The target is the anaerobic ribonucleoside-triphosphate reductase-activating protein from Clostridia, and the sequence used here may be one domain of it.

Target sequence: MERNISYDNDDAVNVAGIVRESIVDGPGFRFVIFCQGCPHGCKACHNPDTHAFEENKLIGVDELFKSIMKPRLGKGVTFSGGEPFCQAVPFAKLGEKLKAAGIDILIFTGYEYEELIKMAKYNESIMRLIKTADYIVDGKYKEELRDLSLKFRGSSNQRIIDVKKTLEACQVVEAEF

The starting design is a 63-residue minibinder with three helices: MELTEEDKEILEVLKKHIRLKREGKPFGSIRQKIMTVEELKEIAIEVGKEYGISEEVVKKVIA

This is the structural model for those sequences.
């Protein structure tokens, strides 16, 4: 099988779905992009339709930005899906536009932050995307560690990472919500 | 206590989340499938409060 584990487009995200006003994907009402393609194979992943590395719907970064900027109840944006770090270039471009517009960004990832840092040594788009985020929720959902009393997480192994403080400290600093 | 038009829009979206959860229809993240209706209601109450809508009003609307 050829190694093409994500849809490779620098200016568009391969999107599985969008929710314009979610209350379960970060603070307040959030615009959520669910991307297509996930390498993690988590048993606990309840959105298996996002796992295949196949084209679903390509939406340009500029088109996504325009959609996000239309009137909404909340301002924040969440990158979720599948695995956003498998489409790091277009998400980083979108994230930079959103950051410049003063919009906060939360990223859900099945990677642990430490894994992302290792990946960033070999792929600069990983750090580029990390730097756009206000928060990263890292770690795979694990049914045996289920704890829904935790905000925005499903299991106790997952962390809400304050990205700015983490980069400044050069070690994980968890957010307080 | 008079609800603004924005308040009414917020309440309709909160109510929609509860309706979709009860119907087993998607409304957000994967995490949505593992939470109960009561857990979702608590989230809705917190969001309503964040946007200036009292817990009492939200509870009545999402009952």
């Amino acid at each position: 099988m050829e190694r093409n584990i994500s849809y490779d487009n620098d200016d568009a995200v391969n999107v599985a779905g969008i929710v314009r006003e979610s209350i379960v994907d970060g603070p307040g009402f959030r615009f959520v992009i669910f991307c297509q393609g996930c390498p993690h194979g988590c048993k606990a992943c309840h959105n298996p339709d996002t796992h295949a590395f196949e084209e679903n719907k390509l939406i340009g970064v500029d088109e996504l930005f325009k959609s996000i900027m239309k009137p909404r109840l909340g301002k924040g944006v969440t990158f979720s899906g599948g695995e956003p770090f498998c489409q790091a270039v277009p998400f980083a471009k979108l994230g930079e536009k959103l950051k410049a517009a003063g919009i906060d960004i939360l990223i859900f990832t099945g990677y642990e932050y430490e894994e992302l840092i290792k990946m960033a040594k070999y792929n600069e788009s990983i750090m580029r995307l990390i730097k756009t985020a206000d928060y990263i929720v890292d770690g795979k959902y694990k049914e045996e560690l289920r704890d829904l009393s935790l905000k925005f997480r499903g299991s106790s192994n997952q962390r809400i990472i304050d990205v700015k403080k983490t980069l400044e400290a050069c070690q994980v600093v968890e957010a307080e919500f | 206590m008079e609800l603004t038009e924005e308040d009414k829009e917020i309440l309709e979206v909160l109510k929609k989340h509860i309706r979709l959860k009860r119907e087993g229809k998607p409304f957000g993240s994967i995490r949505q499938k593992i939470m109960t209706v009561e857990e979702l209601k608590e989230i809705a109450i917190e969001v309503g409060k964040e946007y200036g809508i009292s817990e009492e009003v939200v509870k009545k609307v999402i009952a």

The site is mostly loops. One part is the target stretch from E21 to F29, which presents the nonpolar side chains of I23, V24 and F29, together with L73. Another takes in H46, Y141 and the loop residues from R146 to G154, while strand residues such as V19, F34 and F108 complete the surface. Binder helices 1 and 3 both meet target I23 and F29, and helix 2 reaches toward H46, Y141 and R153.

Every structure and binding effect described here is computed rather than measured. Each variant is made from the running best and compared with it, beginning with the starting design.

## Variant 1: R31E

Variant R31E is predicted to behave as a binder equivalent to the running best. In helix 2, binder R31 lies against target F152 and R153 and hydrogen-bonds to the R153 backbone. Glutamate gives these up and only grazes target G154. Since even a charge reversal makes little difference, the arginine may be gaining little overall from its contacts. The swap is not kept.

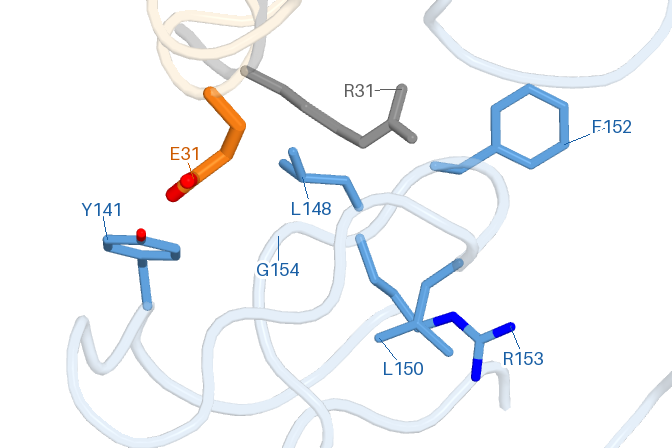
R31E near target F152, R153 and G154, with the old side chain in gray, the new one in orange and target residues in blue. Here and below, any dashes link polar atoms that lie close in one sampled model; the discussion ignores those that don't recur across predictions.

## Variant 2: E39F

Predicted affinity after E39F stands level with that of the running best. Binder E39, in helix 3, rests against target L148, and phenylalanine does the same. The aromatic ring finds no additional partner, which may be why the extra nonpolar surface goes unrewarded. E39 stays.

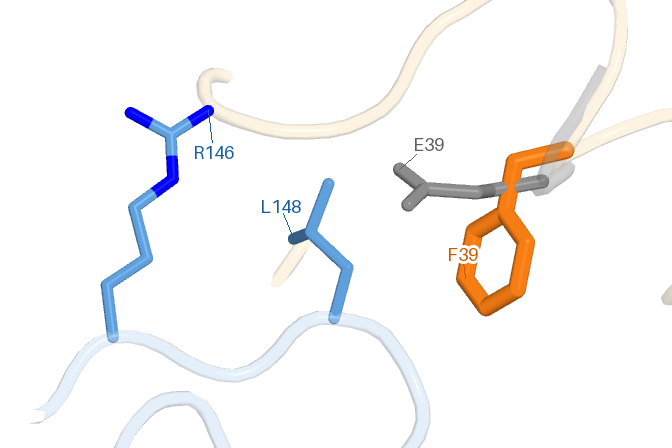
E39F beside target R146 and L148.

## Variant 3: R31L

For R31L, modelled binding is stronger than that of the running best. Leucine keeps the contacts with target F152 and R153, though it cannot make arginine's backbone hydrogen bond. Elsewhere, binder I30 now meets target Y141, binder E39 forms a salt bridge with target R146, and binder E9 comes close to the like-charged target E21.

Leucine beats arginine where glutamate does not, so the likely benefit is a nonpolar side chain that fills this spot without bringing a charge into it. R31L is carried forward.

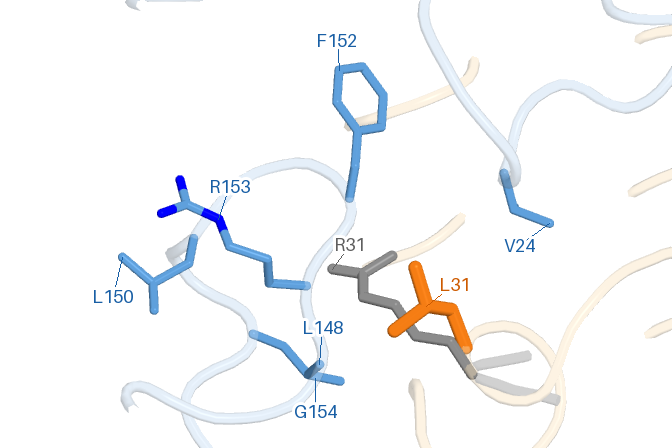
R31L among target V24, L148, F152 and R153.

## Variant 4: H17Y

Variant H17Y is modelled as a severely compromised binder. From helix 1, binder H17 sits against target S22 and I23 and hydrogen-bonds to the backbone at E21 and I23. Tyrosine keeps the E21 bond and adds packing there, but loses the bond to I23. The Y141 contact and R146 salt bridge that came with R31L also disappear.

The longer side chain probably cannot reach the same backbone groups without shifting the binder. H17 stays.

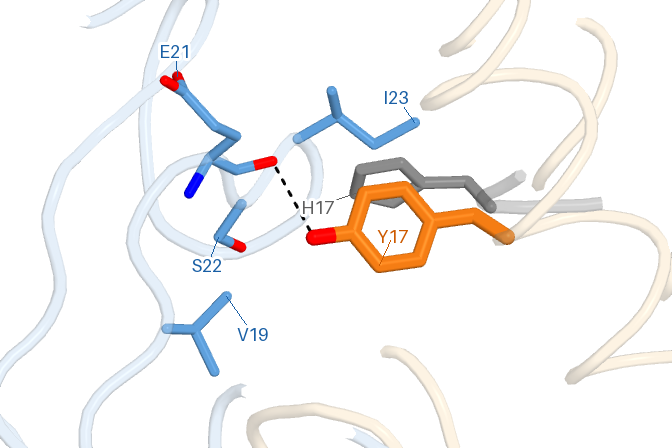
H17Y against target E21, S22 and I23.

## Variant 5: G28N

Computed affinity after G28N stands above that of the running best. Binder G28, in the loop between helices 1 and 2, only brushes the target. Asparagine settles against target F34, and its backbone hydrogen-bonds to target N47. Nearby, binder F27 gains a contact with target V19, L31 reaches target F108, and K33 hydrogen-bonds to target N47.

Replacing a flexible glycine may both fill a gap and help seat the surrounding loop. G28N joins R31L in the running best.

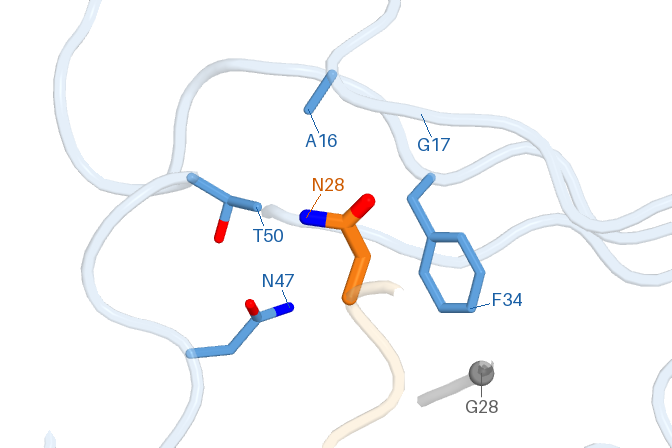
G28N near target A16, G17, F34 and N47, with the old binder laid onto the new pose.

## Variant 6: Q32M, K33R, V47L

With Q32M, K33R and V47L together, predicted binding is stronger than that of the running best. In helix 2, binder M32 just skims target V24, as glutamine did. Binder R33 still leans on target H46 but lacks lysine's hydrogen bonds to the H46 backbone and N47. In helix 3, binder L47 keeps valine's contacts with target I23 and F29 and also reaches G28.

Fuller nonpolar packing by leucine is one plausible explanation, but no variant separates the three swaps. All three are carried forward.

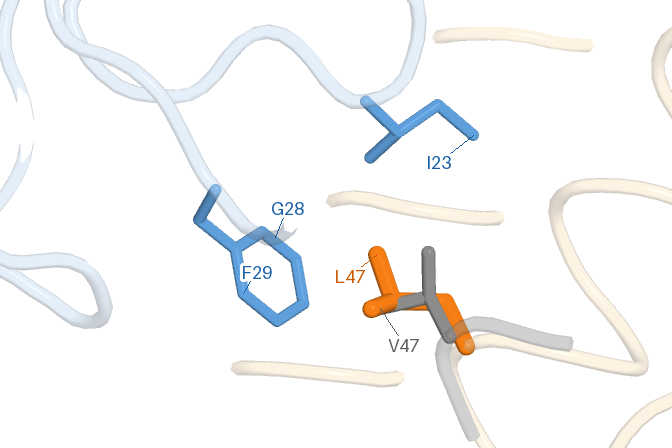
V47L against target I23, G28 and F29.

## Variant 7: L31Y, I34Y, Y51V

The variant combining L31Y, I34Y and Y51V is predicted to be a much poorer binder. Binder Y31 keeps target F108 and R153 but loses leucine's contacts with V24 and F152. Binder Y34, also in helix 2, keeps target Y141 and L148 and hydrogen-bonds to the backbone of A44 and C45, while giving up G154 and the backbone bond to R146. In helix 3, binder V51 hardly reaches target F29, which tyrosine covered. Binder M32 gains target V24, and I30 loses target Y141.

Crowding around helix 2 and thinner packing on helix 3 could each contribute. None of these swaps is kept.

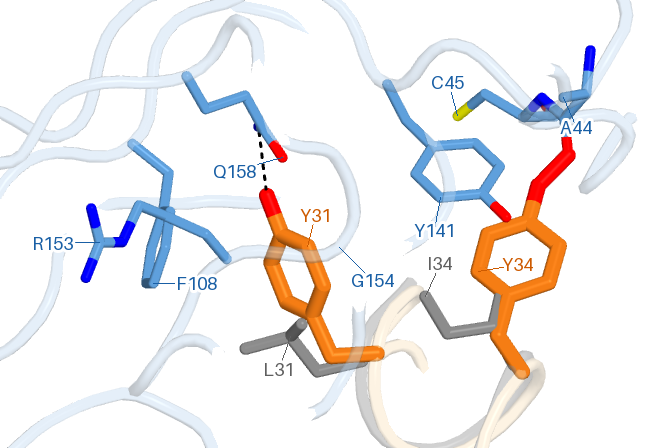
L31Y and I34Y among target A44, C45, F108, Y141 and R153.

## Variant 8: K16R

Expected affinity after K16R stands level with that of the running best. Neither lysine nor arginine at this helix 1 position makes a lasting contact with the target. The charge is also unchanged, so the interface has little to respond to. K16 stays.

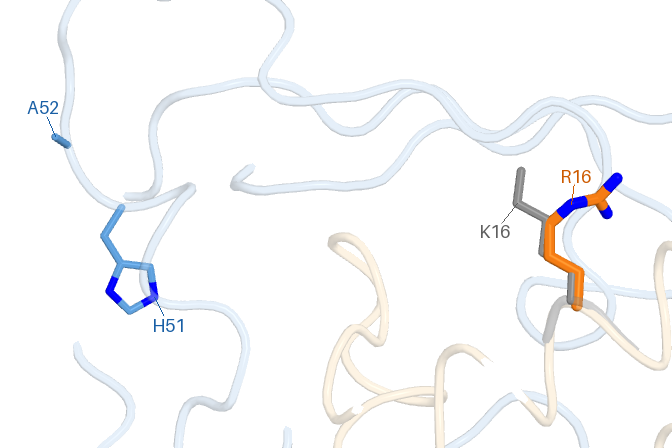
K16R with target H51 and A52.

## Variant 9: R33K, M35F, L40M

For R33K, M35F and L40M together, modelled binding is far weaker than that of the running best. Binder K33 recovers its hydrogen bonds to target H46 and N47. Binder F35, in the loop after helix 2, keeps methionine's contact with target V24 and adds L148. In helix 3, binder position 40 moves from target I23 to V24.

Lysine at 33 served in earlier running bests, so suspicion falls more on the rigid ring at 35 or the lost I23 contact, though neither is tested alone. The added hydrogen bonds do not rescue the variant, and it is dropped.

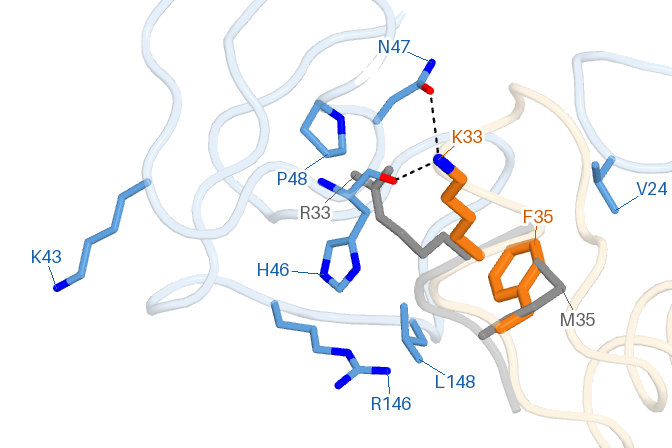
R33K and M35F near target V24, H46, N47 and L148.

## Variant 10: I10M

Variant I10M is expected to behave much like the running best. In helix 1, methionine covers target F29 and L73 just as isoleucine does. Binder E9 is no longer close to target E21, without evident benefit. This patch seems to accept either nonpolar shape, and I10 stays.

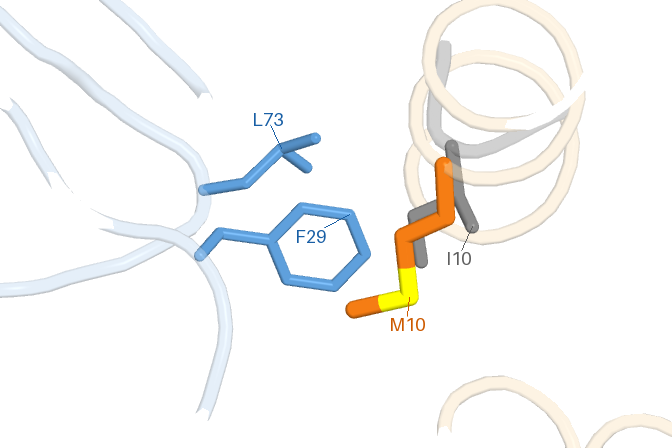
I10M against target F29 and L73.

## Variant 11: E39A

Predicted affinity after E39A stands about where the running best's does. Alanine gives up both the salt bridge to target R146 and the contact with L148, and binder I30 loses target Y141. Together with E39F, this suggests that position 39 contributes little, perhaps because a salt bridge exposed to water brings little net gain. The swap is not kept.

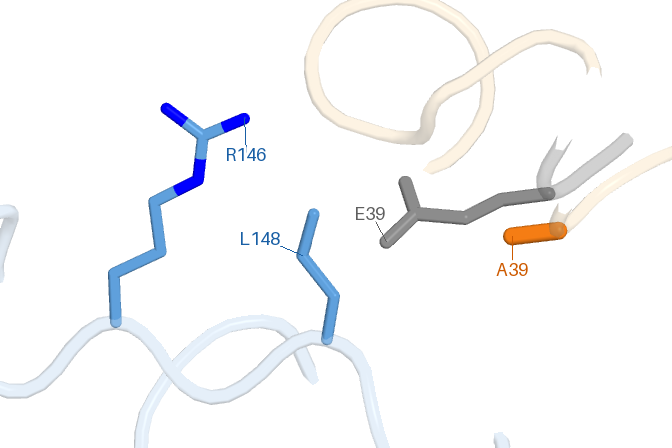
E39A beside target R146 and L148.

## Variant 12: A44Y

For A44Y, computed binding is far weaker than that of the running best. Binder A44, in helix 3, lightly touches target I23, and tyrosine presses against it. Binder N28 and R33 gain contacts with target N47, and M35 with L148. However, binder H17 loses its hydrogen bond to the target I23 backbone, V13 loses target L73, and S29 loses target F34.

Target I23 is already surrounded by binder side chains, so a large ring probably pushes established contacts apart. A44 stays.

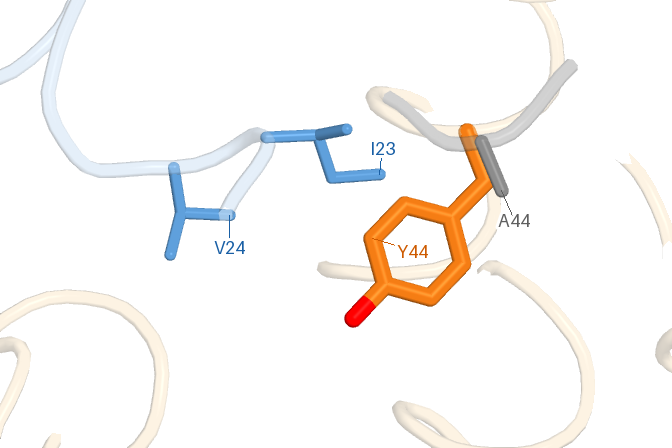
A44Y beside target I23 and V24.

## Variant 13: L14E, F27Y, M35F

The variant combining L14E, F27Y and M35F is predicted to be severely compromised, and its placement on the target is too uncertain for new contacts to be read. In the running best, binder L14 in helix 1 meets target I23, F27 meets target V19, F34 and F53, and M35 meets target V24.

A carboxylate against nonpolar I23 would be costly, and M35F also appears in variant 9. Either could matter, as could the new hydroxyl at 27. All three swaps are dropped.

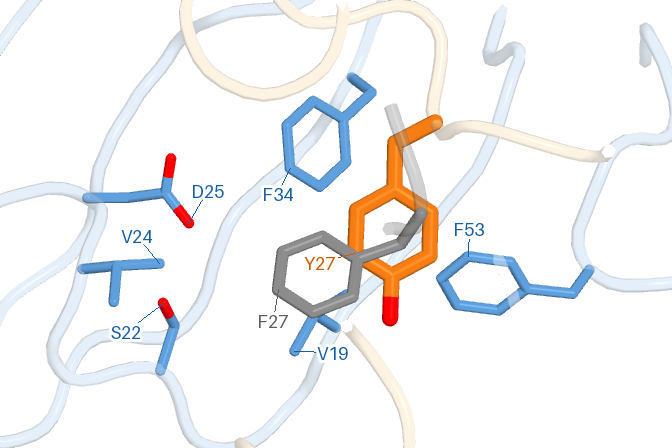
F27Y near target V19, F34 and F53.

## Variant 14: S29T

Modelled affinity after S29T stands below that of the running best. Binder S29, just before helix 2, hydrogen-bonds to target D25 and sits against target F34. Threonine keeps the hydrogen bond but rests on V24 and D25 instead of F34, and binder F27 loses F34 too. The extra methyl group seems to nudge the loop out of place. S29 stays.

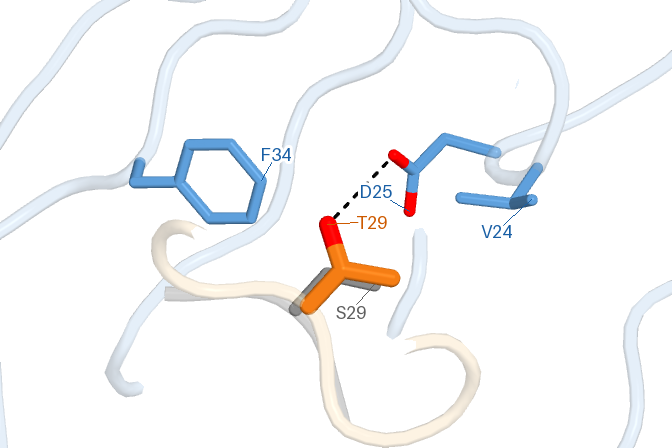
S29T among target V24, D25 and F34.

## Variant 15: H17Y

For H17Y, now made in the updated running best, predicted binding is weaker. Tyrosine retains packing with target S22 and I23 but trades histidine's hydrogen bond to the I23 backbone for one to E21. Binder F27 loses target V19 and F34, and binder I43 loses target I23, while M32 gains target V24.

The penalty is smaller than in variant 4, but the same bond is lost, which supports a need for histidine's particular geometry. The swap is not kept.

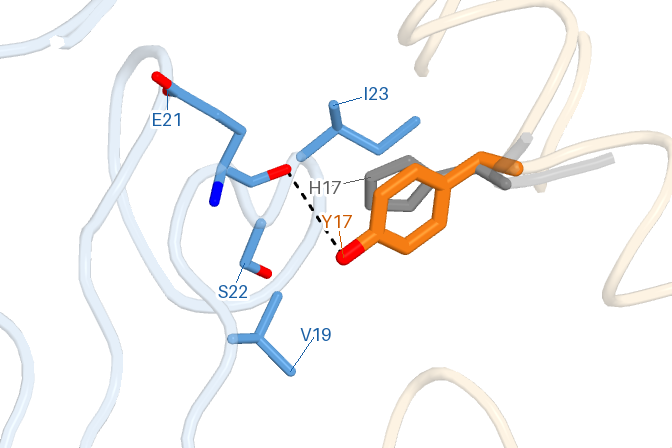
H17Y beside target V19, E21, S22 and I23.

## Variant 16: F27M

Variant F27M is modelled as a binder equivalent to the running best. The ring of binder F27 spans target V19, F34 and F53, whereas methionine reaches only V19. The aromatic contacts apparently add less than their appearance suggests. F27 stays.

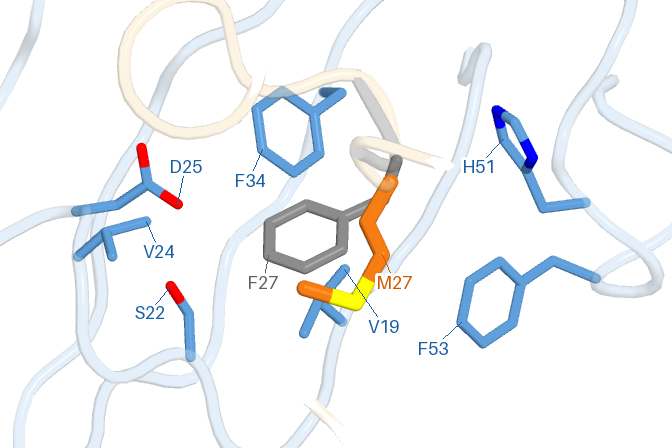
F27M near target V19, F34 and F53.

## Variant 17: E9Q

Computed affinity after E9Q stands level with that of the running best. Glutamine preserves this helix 1 position's contact with target L73 and removes the negative charge near target E21. Any repulsion there is probably weak, and E9 stays.

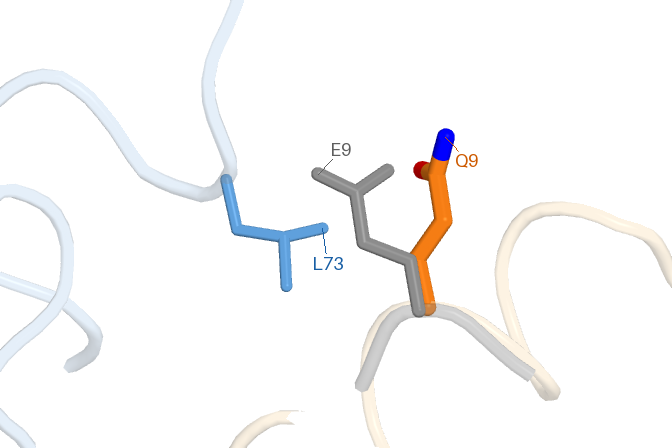
E9Q beside target L73.

## Variant 18: F27T

For F27T, expected binding is on par with that of the running best. Like methionine, threonine keeps target V19 and loses F34 and F53. A small, partly polar side chain is therefore tolerated, which strengthens the inference that the ring is dispensable. The swap is not kept.

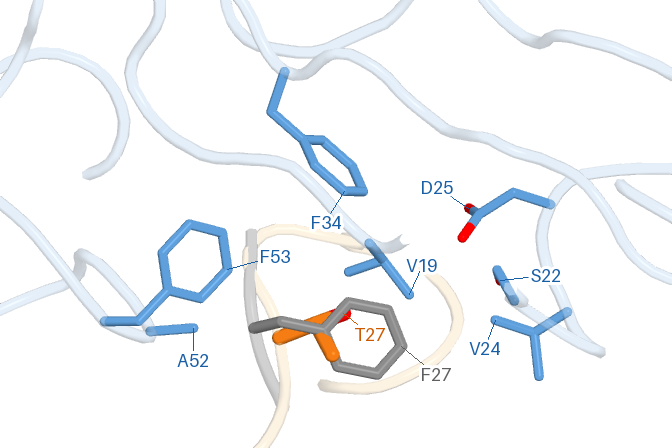
F27T near target V19, F34 and F53.

## Variant 19: E9I, L20N, N28L

The variant combining E9I, L20N and N28L is predicted to match the running best. Binder I9 keeps target L73 and removes the like-charge pairing with E21. Binder position 20, in helix 1, has no persistent target contact either way. Binder L28 keeps target F34 and adds A16 and G17, and M32 gains target V24, but F27 loses target V19 and F34.

Gains and losses may cancel. Position 28 does not seem to require asparagine specifically, though leucine is only seen in combination. None of the swaps is kept.

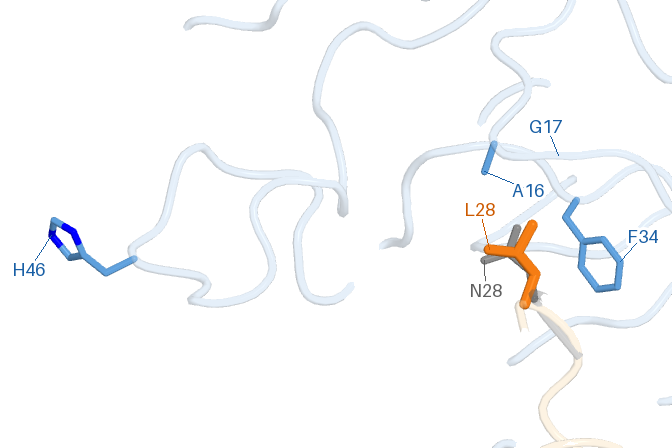
N28L against target A16, G17 and F34.

## What the target wants

The best design overall is variant 6, which carries G28N, R31L, Q32M, K33R and V47L. It is predicted to bind far better than the starting design, and its interface is modelled with confidence.

Final sequence: MELTEEDKEILEVLKKHIRLKREGKPFNSILMRIMTVEELKEIAIELGKEYGISEEVVKKVIA

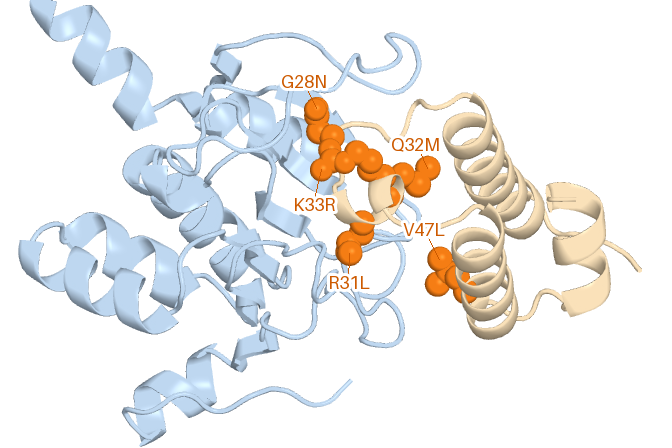
The whole final complex, with the target in pale blue, the binder in pale orange and the side chains that differ from the start as orange spheres.

The predictions favor a close-fitting nonpolar surface around target I23, F29 and L73, supplied by binder I10, V13, L14, L40, I43, L47 and Y51. On helix 2, they favor leucine over either charged residue tried at 31, where it meets target V24, F108, F152 and R153. Next to it, the best design retains binder I34 against target Y141 and L148, and M35 against target V24.

Among the polar contacts, the predictions favor histidine at binder position 17, bonded to the target I23 backbone, and serine at 29, bonded to target D25. Position 28 does better with a side chain against target F34 than with glycine. Binder positions 9, 16, 27 and 39 tolerate the single swaps tried, with no gain.

The main thing the predictions disfavor is added bulk where the fit is already close: tyrosine at 17 or 44, or even threonine at 29. Aromatic rings at 31, 34 and 35, a charge at 14, methionine at 40 and valine at 51 also call for caution, although each appears only in combination with other swaps.